A minibinder against an archaeal GTP-dependent dephospho-CoA kinase

The target was the GTP-dependent dephospho-CoA kinase of a Candidatus Bathyarchaeota archaeon, possibly one domain of it: MKIIYAITPELRKTLKTPFGILLCGTFPESMKKFATIVEERKPPKIVTVGDTVTRNLHRHGISPQLSITDNRSMRKPIRPTIYPVDKIVKVKNPQGTITEEAAKAVHEAILKSEKVQIRVDGEEDLLTIIAVLNSPEKTLVVYGQPYEGMVVVEVTAEKKAEASRILEAMKVRKPK

The starting binder had 78 residues: SKAIKRKLYEEIFIVLMDMFDVLEELLKKGHPDAEAIKKYLEDAADKYQEMAKLSEEALKEKLEAFKKMLEIMKKLAQ

Here is the predicted structure of the unmutated complex.
């Protein structure tokens, strides 16, 4: 396991701001708004980060091409982390980090036409940045904002540049 | 066809999630059948990914069996 990026306390404060458009409200309300965005924008791919947004999209008939989930993030222990996908890839990604294997798995999954679930042993939320950097323009990357709703990031050249700057600030100087 | 099998596979996912929602209600009420139903659903969830390899006919049979179980569970929760 090789850690290639690590968050700093200063960058953690910066990343508390939503990286895209915040769709506020209950999950039914935010999903209705999201469905409208999908119909209008017709994104080439949809990527989800987190179990809640992944489940909600599937219940609304929207099947993401890539789902990045945590095996241990279920708040309801009786609910399994299963989804109708073609392939499951497991990676280790400790809290506050991005590992080489996790970044590579995200990059490779985005290139495929298959529907992929990446199951993360650790924390998946920083992989949002990798997904934005590596996805084709107009892709929608979706993640949950605790207590506020869901965040929708449309991948643009500007967002890729922003993701790249964040990753450069997170770069581990002497990887171990 | 492959498109039909994909739709059946996804529909099974939705029915399974609906059954887990009803199971949560049965557990909260302390229904005597809740633990047996929990084991049934956990086994079904463990096997879900392998169901993608089933024939169209087998997927349809699974879907119908799960739908019948969901209706039984809904009546138990009333």

The site on the target combined a helix bearing Arg55, His58 and Arg59 with a loop running from Ile78 to Asp86. The binder's first helix laid nonpolar side chains against the loop and formed salt bridges with the target's Arg59, Arg79, Asp86 and Lys115. Its second helix contributed Ala45, Tyr48 and Gln49. Throughout, residues numbered below 50 belong to the binder, and those above 50 to the target.

All structures and outcomes here were computed, and none came from a binding measurement. Each design was made from the best one so far, called the reference, and compared with it.

The first design put histidine in place of Tyr48 and underperformed badly in silico. The tyrosine had rested against the target's Ile82 and Pro84, whereas the mutant could not be placed on the target with confidence. A smaller, more polar ring probably covered this nonpolar patch poorly.

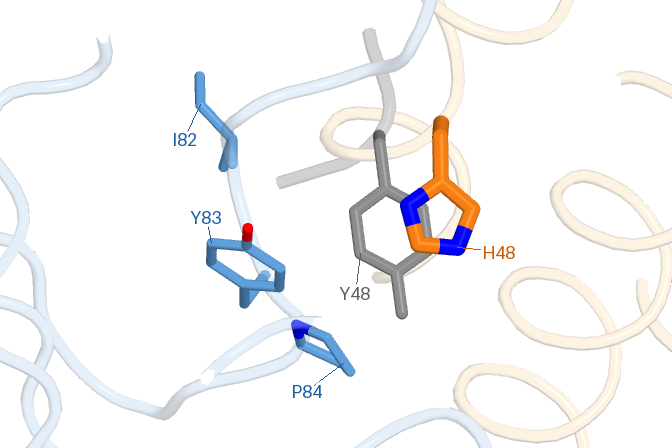
Histidine in place of Tyr48 near the target's Ile82, Tyr83 and Pro84, with the old side chain gray, the new one orange and target residues blue. Throughout, dashed lines are the polar contacts of just the one model drawn; the text follows the consensus of the predictions, so the two can differ.

Glutamine in place of Glu42 left predicted binding essentially unchanged. The glutamate had made no lasting contact, while the amide donated a hydrogen bond to the backbone of the target's Pro77. An exposed hydrogen bond may gain little over the one to water that it replaces. The starting design remained the reference.

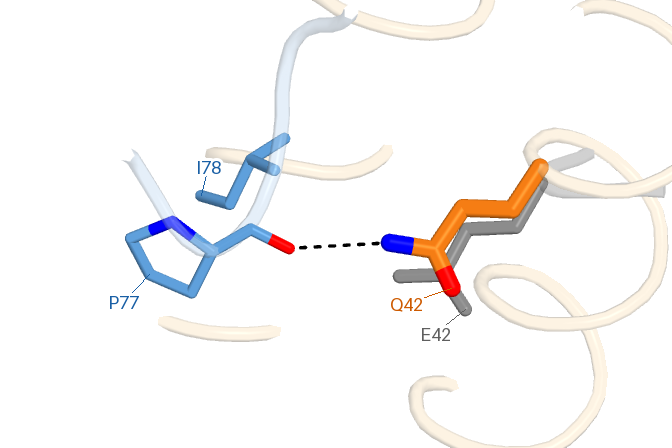
Glutamine in place of Glu42, with the target's Pro77 and Ile78.

Alanine in place of Phe13, together with glutamine in place of Glu24, gave a predicted loss. Phe13 had lain against the target's His58, Ile82, Tyr83 and Pro84, and Glu24 had touched Ile78 and paired with Arg79. No reliable binding arrangement emerged. Removal of either the ring or the charge could have been responsible.

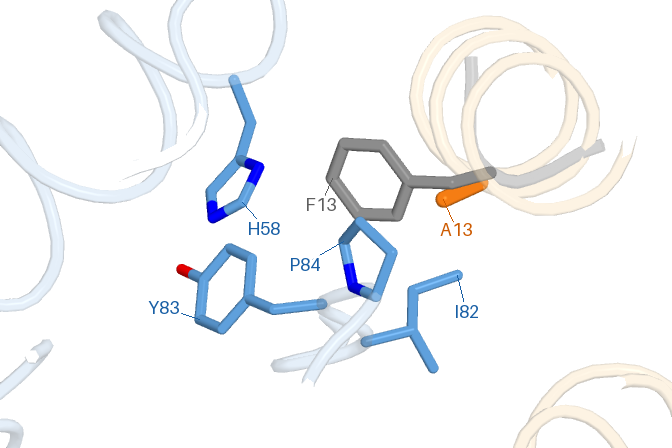
Alanine in place of Phe13, with the target's His58, Ile82, Tyr83 and Pro84.

Tryptophan in place of Tyr9 and tyrosine in place of Glu10 produced a predicted gain. Trp9 retained the contact with the target's Pro84. Tyr10 gave up the glutamate's salt bridge to Lys115, but lay against both His58 and Pro84 and hydrogen-bonded to the His58 backbone. Aromatic faces stack well on proline, which may have helped at either position. Both mutations entered the reference.

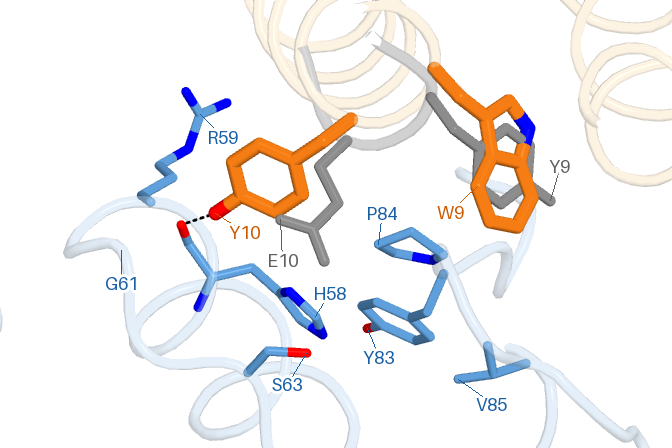
Tryptophan in place of Tyr9 and tyrosine in place of Glu10, with the target's His58, Pro84 and Val85.

With glycine in place of Ile14 and tryptophan in place of Leu16, the design was expected to be a much weaker binder. Ile14 had only grazed the target's His58 and Arg59, and Leu16 its Ile82; neither replacement held a contact. The Tyr10 hydrogen bond, the Asp18 salt bridge to Arg59 and the Leu23 contact with Ile78 also disappeared. Glycine may have loosened the helix, or the bulky indole may have displaced it.

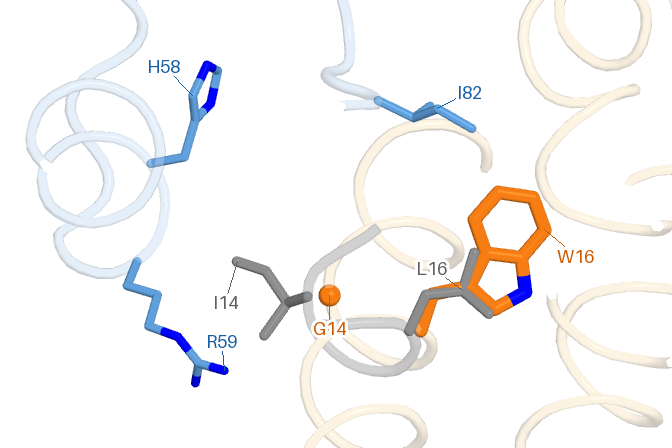
Glycine in place of Ile14 and tryptophan in place of Leu16, with the target's His58, Arg59 and Ile82.

Isoleucine in place of Trp9 underperformed in silico. It did not maintain the tryptophan's contact with the target's Pro84, and neighbouring Tyr10 lost its own hold on that proline. Nonpolar character alone was apparently insufficient here without the reach of a broad ring.

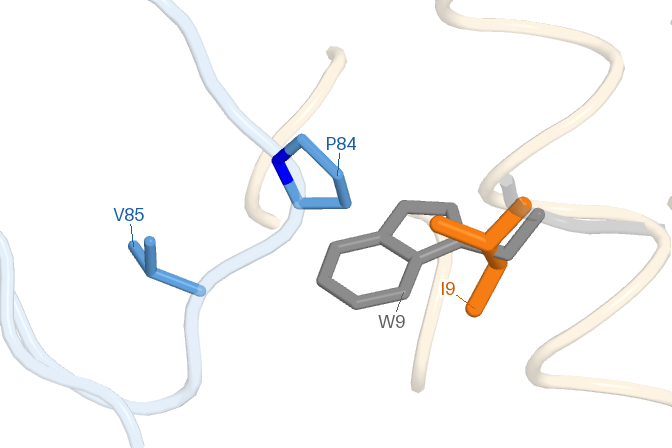
Isoleucine in place of Trp9, with the target's Pro84 and Val85.

Phenylalanine in place of Leu27 made no appreciable difference to the prediction. Both side chains leaned on the target's Ile78, suggesting that this end of the interface had room for a ring but no particular use for one. Leucine stayed in the reference.

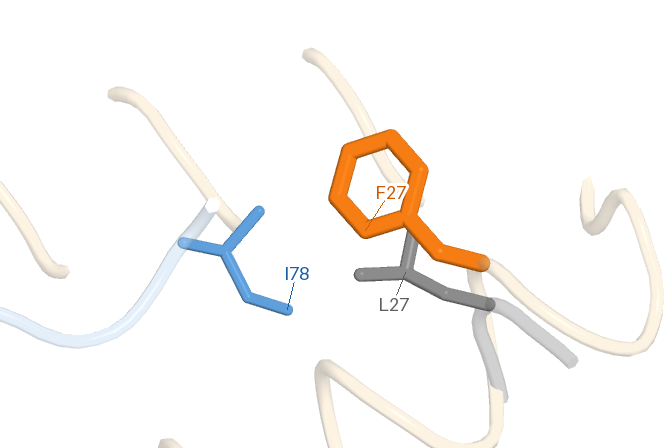
Phenylalanine in place of Leu27, with the target's Ile78.

A design with methionine in place of both Phe13 and Leu27 outperformed the reference in silico and replaced it. Met13 kept the contacts with the target's His58, Tyr83 and Pro84 but not Ile82, which the binder's Leu16 now met. Met27 still touched Ile78. Elsewhere, Arg6 gained a hydrogen bond to the Pro84 backbone and Met17 reached Tyr83. Flexible side chains may have let the helix settle better, though neither mutation could be credited alone.

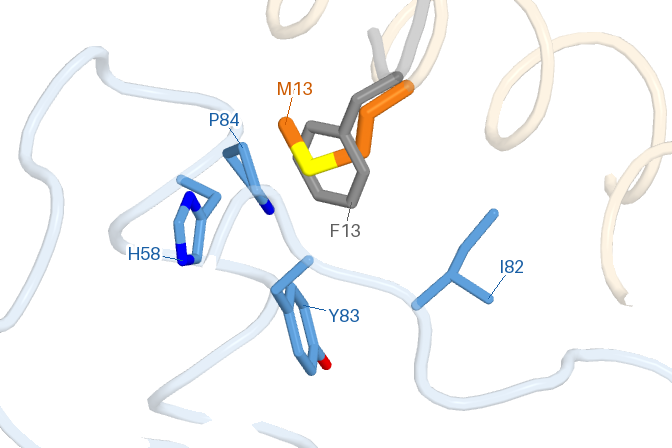
Methionine in place of Phe13, with the target's His58, Ile82, Tyr83 and Pro84.

Glutamine in place of Phe20 brought a predicted loss. The ring had covered the target's Ile78, Arg79 and Pro80, whereas the amide hydrogen-bonded to Arg55. Tyr10 and Met17 also gained hydrogen bonds, but these additions seemingly could not make up for uncovering the loop's nonpolar surface.

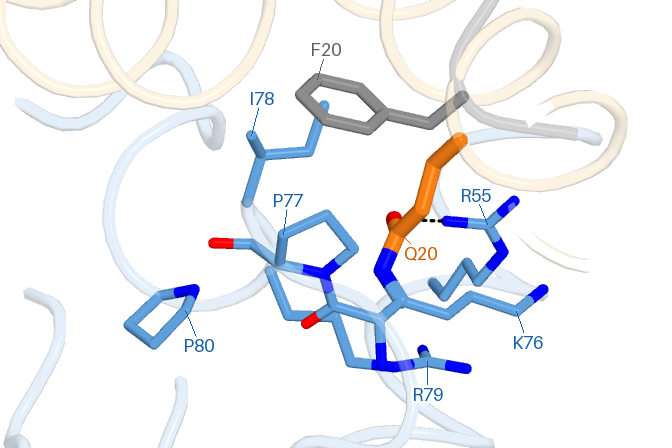
Glutamine in place of Phe20, with the target's Arg55, Ile78, Arg79 and Pro80.

Isoleucine in place of Ala45 caused a large predicted loss. Both residues touched the target's Pro80 and Ile82, so the contacts did not explain the result. A branched side chain may have been too large for a gap that a methyl group already filled.

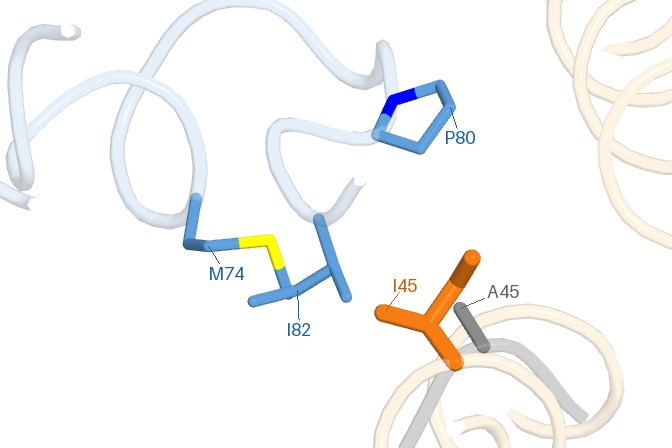
Isoleucine in place of Ala45, with the target's Pro80 and Ile82.

Combining alanine in place of Ile14 with glutamate in place of Asp18 gave a design that underperformed severely in silico. Ile14 had lain against the target's Arg59 and Asp18 had formed a salt bridge with it. Both contacts vanished, as did the packing of Met17 on the same arginine. Keeping the negative charge did not preserve the bridge, perhaps because glutamate was too long or because Ile14 had helped position the arginine.

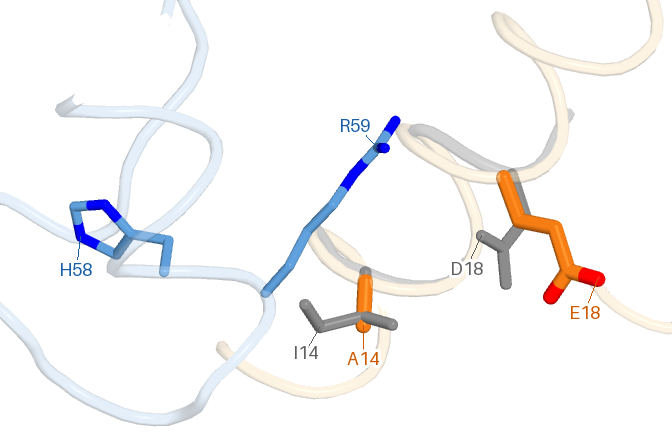
Alanine in place of Ile14 and glutamate in place of Asp18, with the target's His58 and Arg59.

Arginine in place of Tyr10 and valine in place of Phe20 were together expected to make a weaker binder. Arg10 only brushed the target's His58, Gly61 and Ser63, lacking the tyrosine's hydrogen bond and Pro84 contact. Val20 met Pro77 instead of Ile78, Arg79 and Pro80. Glu24 gained a salt bridge to Lys76, but those to Arg79 and Asp86 were lost, suggesting that the helix had shifted without its two rings.

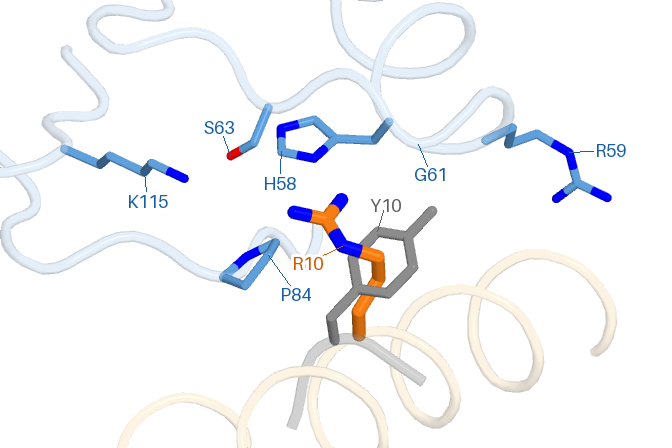
Arginine in place of Tyr10, with the target's His58, Gly61, Ser63 and Pro84.

Serine in place of Met17 resulted in a predicted loss. Methionine had lain against the target's Arg55, Arg59 and Tyr83. Serine hydrogen-bonded to both arginines, but the packing was gone, along with the salt bridge from Asp21 to Arg59. Arginine has a long aliphatic stem, and covering it was probably worth more than the new polar contacts.

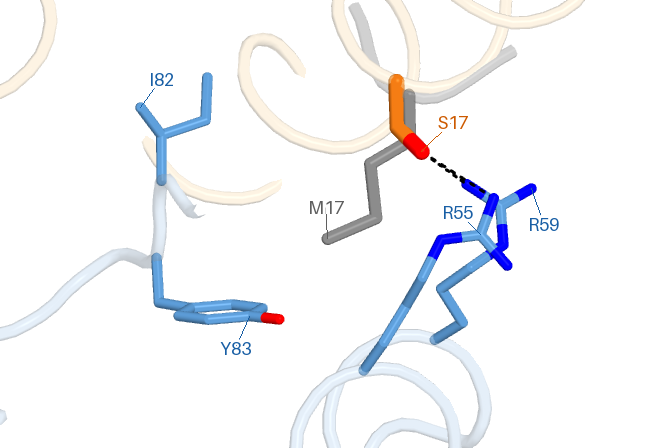
Serine in place of Met17, with the target's Arg55, Arg59 and Tyr83.

Tryptophan in place of Met13 outperformed the reference in silico and was carried forward. It kept methionine's contacts with the target's His58, Tyr83 and Pro84, extended to Arg55, Arg59 and Ile82, and hydrogen-bonded to the Ile82 backbone. The indole seemed well suited to the space between the target's helix and loop, offering both a broad face and an NH donor. This apparently outweighed the loss of the Arg6 hydrogen bond and of contacts from Leu16 and Met17.

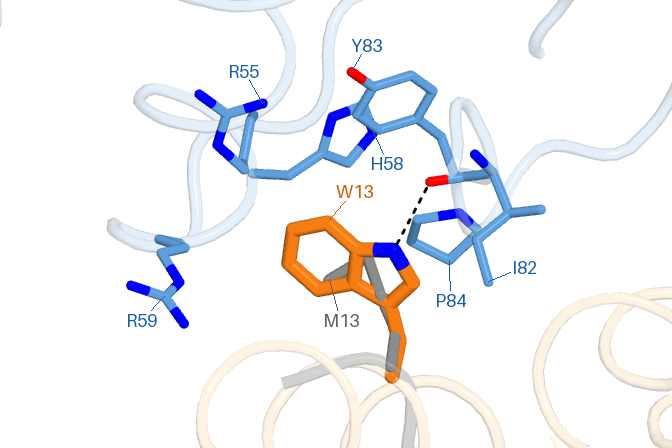
Tryptophan in place of Met13, with the target's Arg55, His58, Arg59, Ile82, Tyr83 and Pro84.

Leucine in place of Ala45 was expected to give a far weaker binder. Alanine had touched only the target's Pro80 in this reference. Leucine reached Ile82 as well, but Trp13, Met17 and Tyr48 all lost their contacts with that residue. As with isoleucine, extra bulk probably interfered with the close approach of the loop.

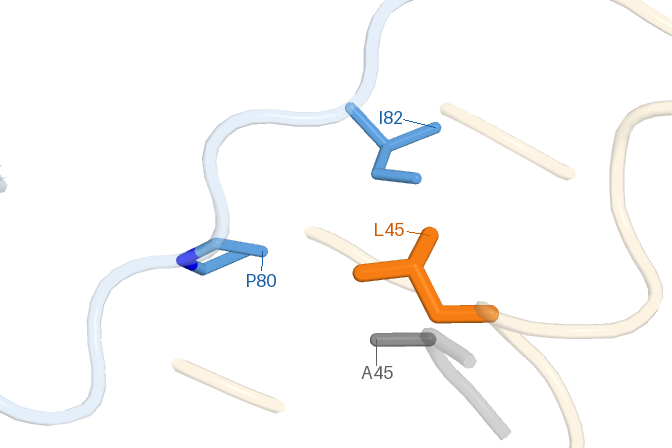
Leucine in place of Ala45, with the target's Pro80 and Ile82.

Serine in place of both Trp9 and Asp21 led to a large predicted loss. Ser9 abandoned the tryptophan's contacts with the target's Pro84 and Val85, and Tyr10 also came away from Pro84. Ser21 offered only a hydrogen bond to Arg79, where aspartate had formed salt bridges with both Arg59 and Arg79. The separate costs of the two mutations were not resolved.

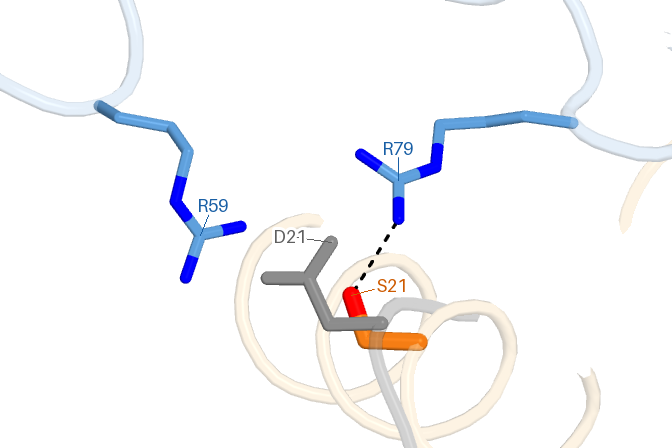
Serine in place of Asp21, with the target's Arg59 and Arg79.

Arginine in place of Trp13, with glutamine in place of Asp18, underperformed by a wide margin in silico. The indole's contacts across helix and loop and the aspartate's salt bridge to the target's Arg59 gave way to a complex too uncertain to interpret. Adding a positive charge and removing a negative one beside the target's arginines plausibly created repulsion, on top of the lost packing.

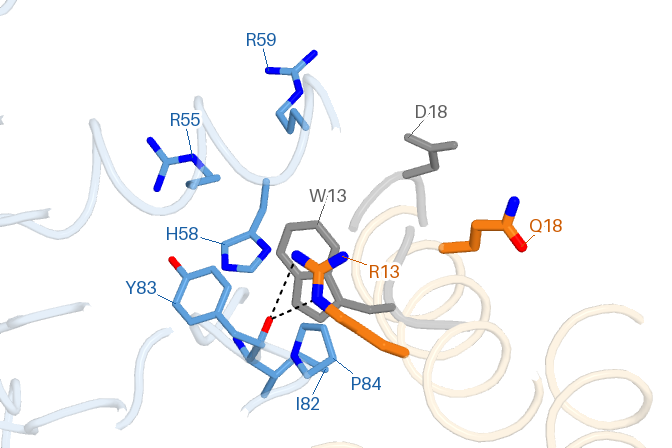
Arginine in place of Trp13 and glutamine in place of Asp18, with the target's Arg55, His58, Arg59, Ile82, Tyr83 and Pro84.

The best design overall carried Trp9, Tyr10, Trp13 and Met27. It had a confidently modelled interface and was expected to be a much stronger binder than the starting design.

Its sequence was: SKAIKRKLWYEIWIVLMDMFDVLEELMKKGHPDAEAIKKYLEDAADKYQEMAKLSEEALKEKLEAFKKMLEIMKKLAQ

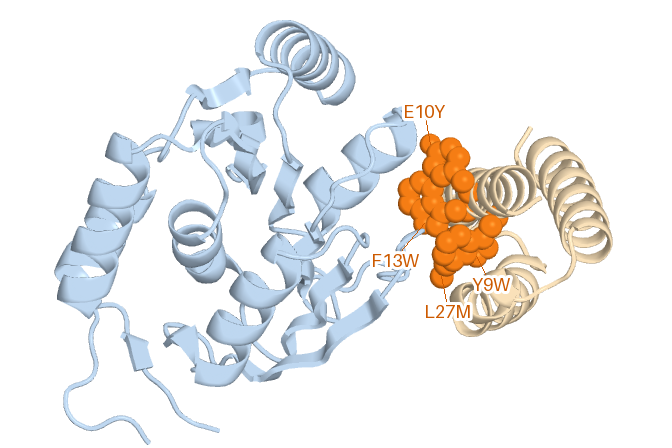
The whole final complex, with the target pale blue, the binder pale orange and the side chains that differ from the start as orange spheres.

Against this target, the predictions favored broad aromatic side chains around its Pro84, supplied by the binder's Trp9, Tyr10 and Tyr48, and tryptophan at position 13 to span helix and loop. They favored Met17 and Phe20 for nonpolar packing along the arginines and the loop, and a residue as small as alanine at position 45, facing Pro80. Position 27 accepted leucine, phenylalanine or methionine against Ile78. The best design also kept Ile14, and kept Asp18, Asp21 and Glu24 opposite the target's Arg59 and Arg79, although these were only ever changed in paired mutations.

The predictions disfavored bulk at position 45, smaller side chains at 9 and 48, and trading packing for hydrogen bonds at 17 and 20. With less certainty, they also argued against glycine at 14, bulk at 16, arginine at 10 or 13, and any disturbance of the acidic residues facing the target's arginines.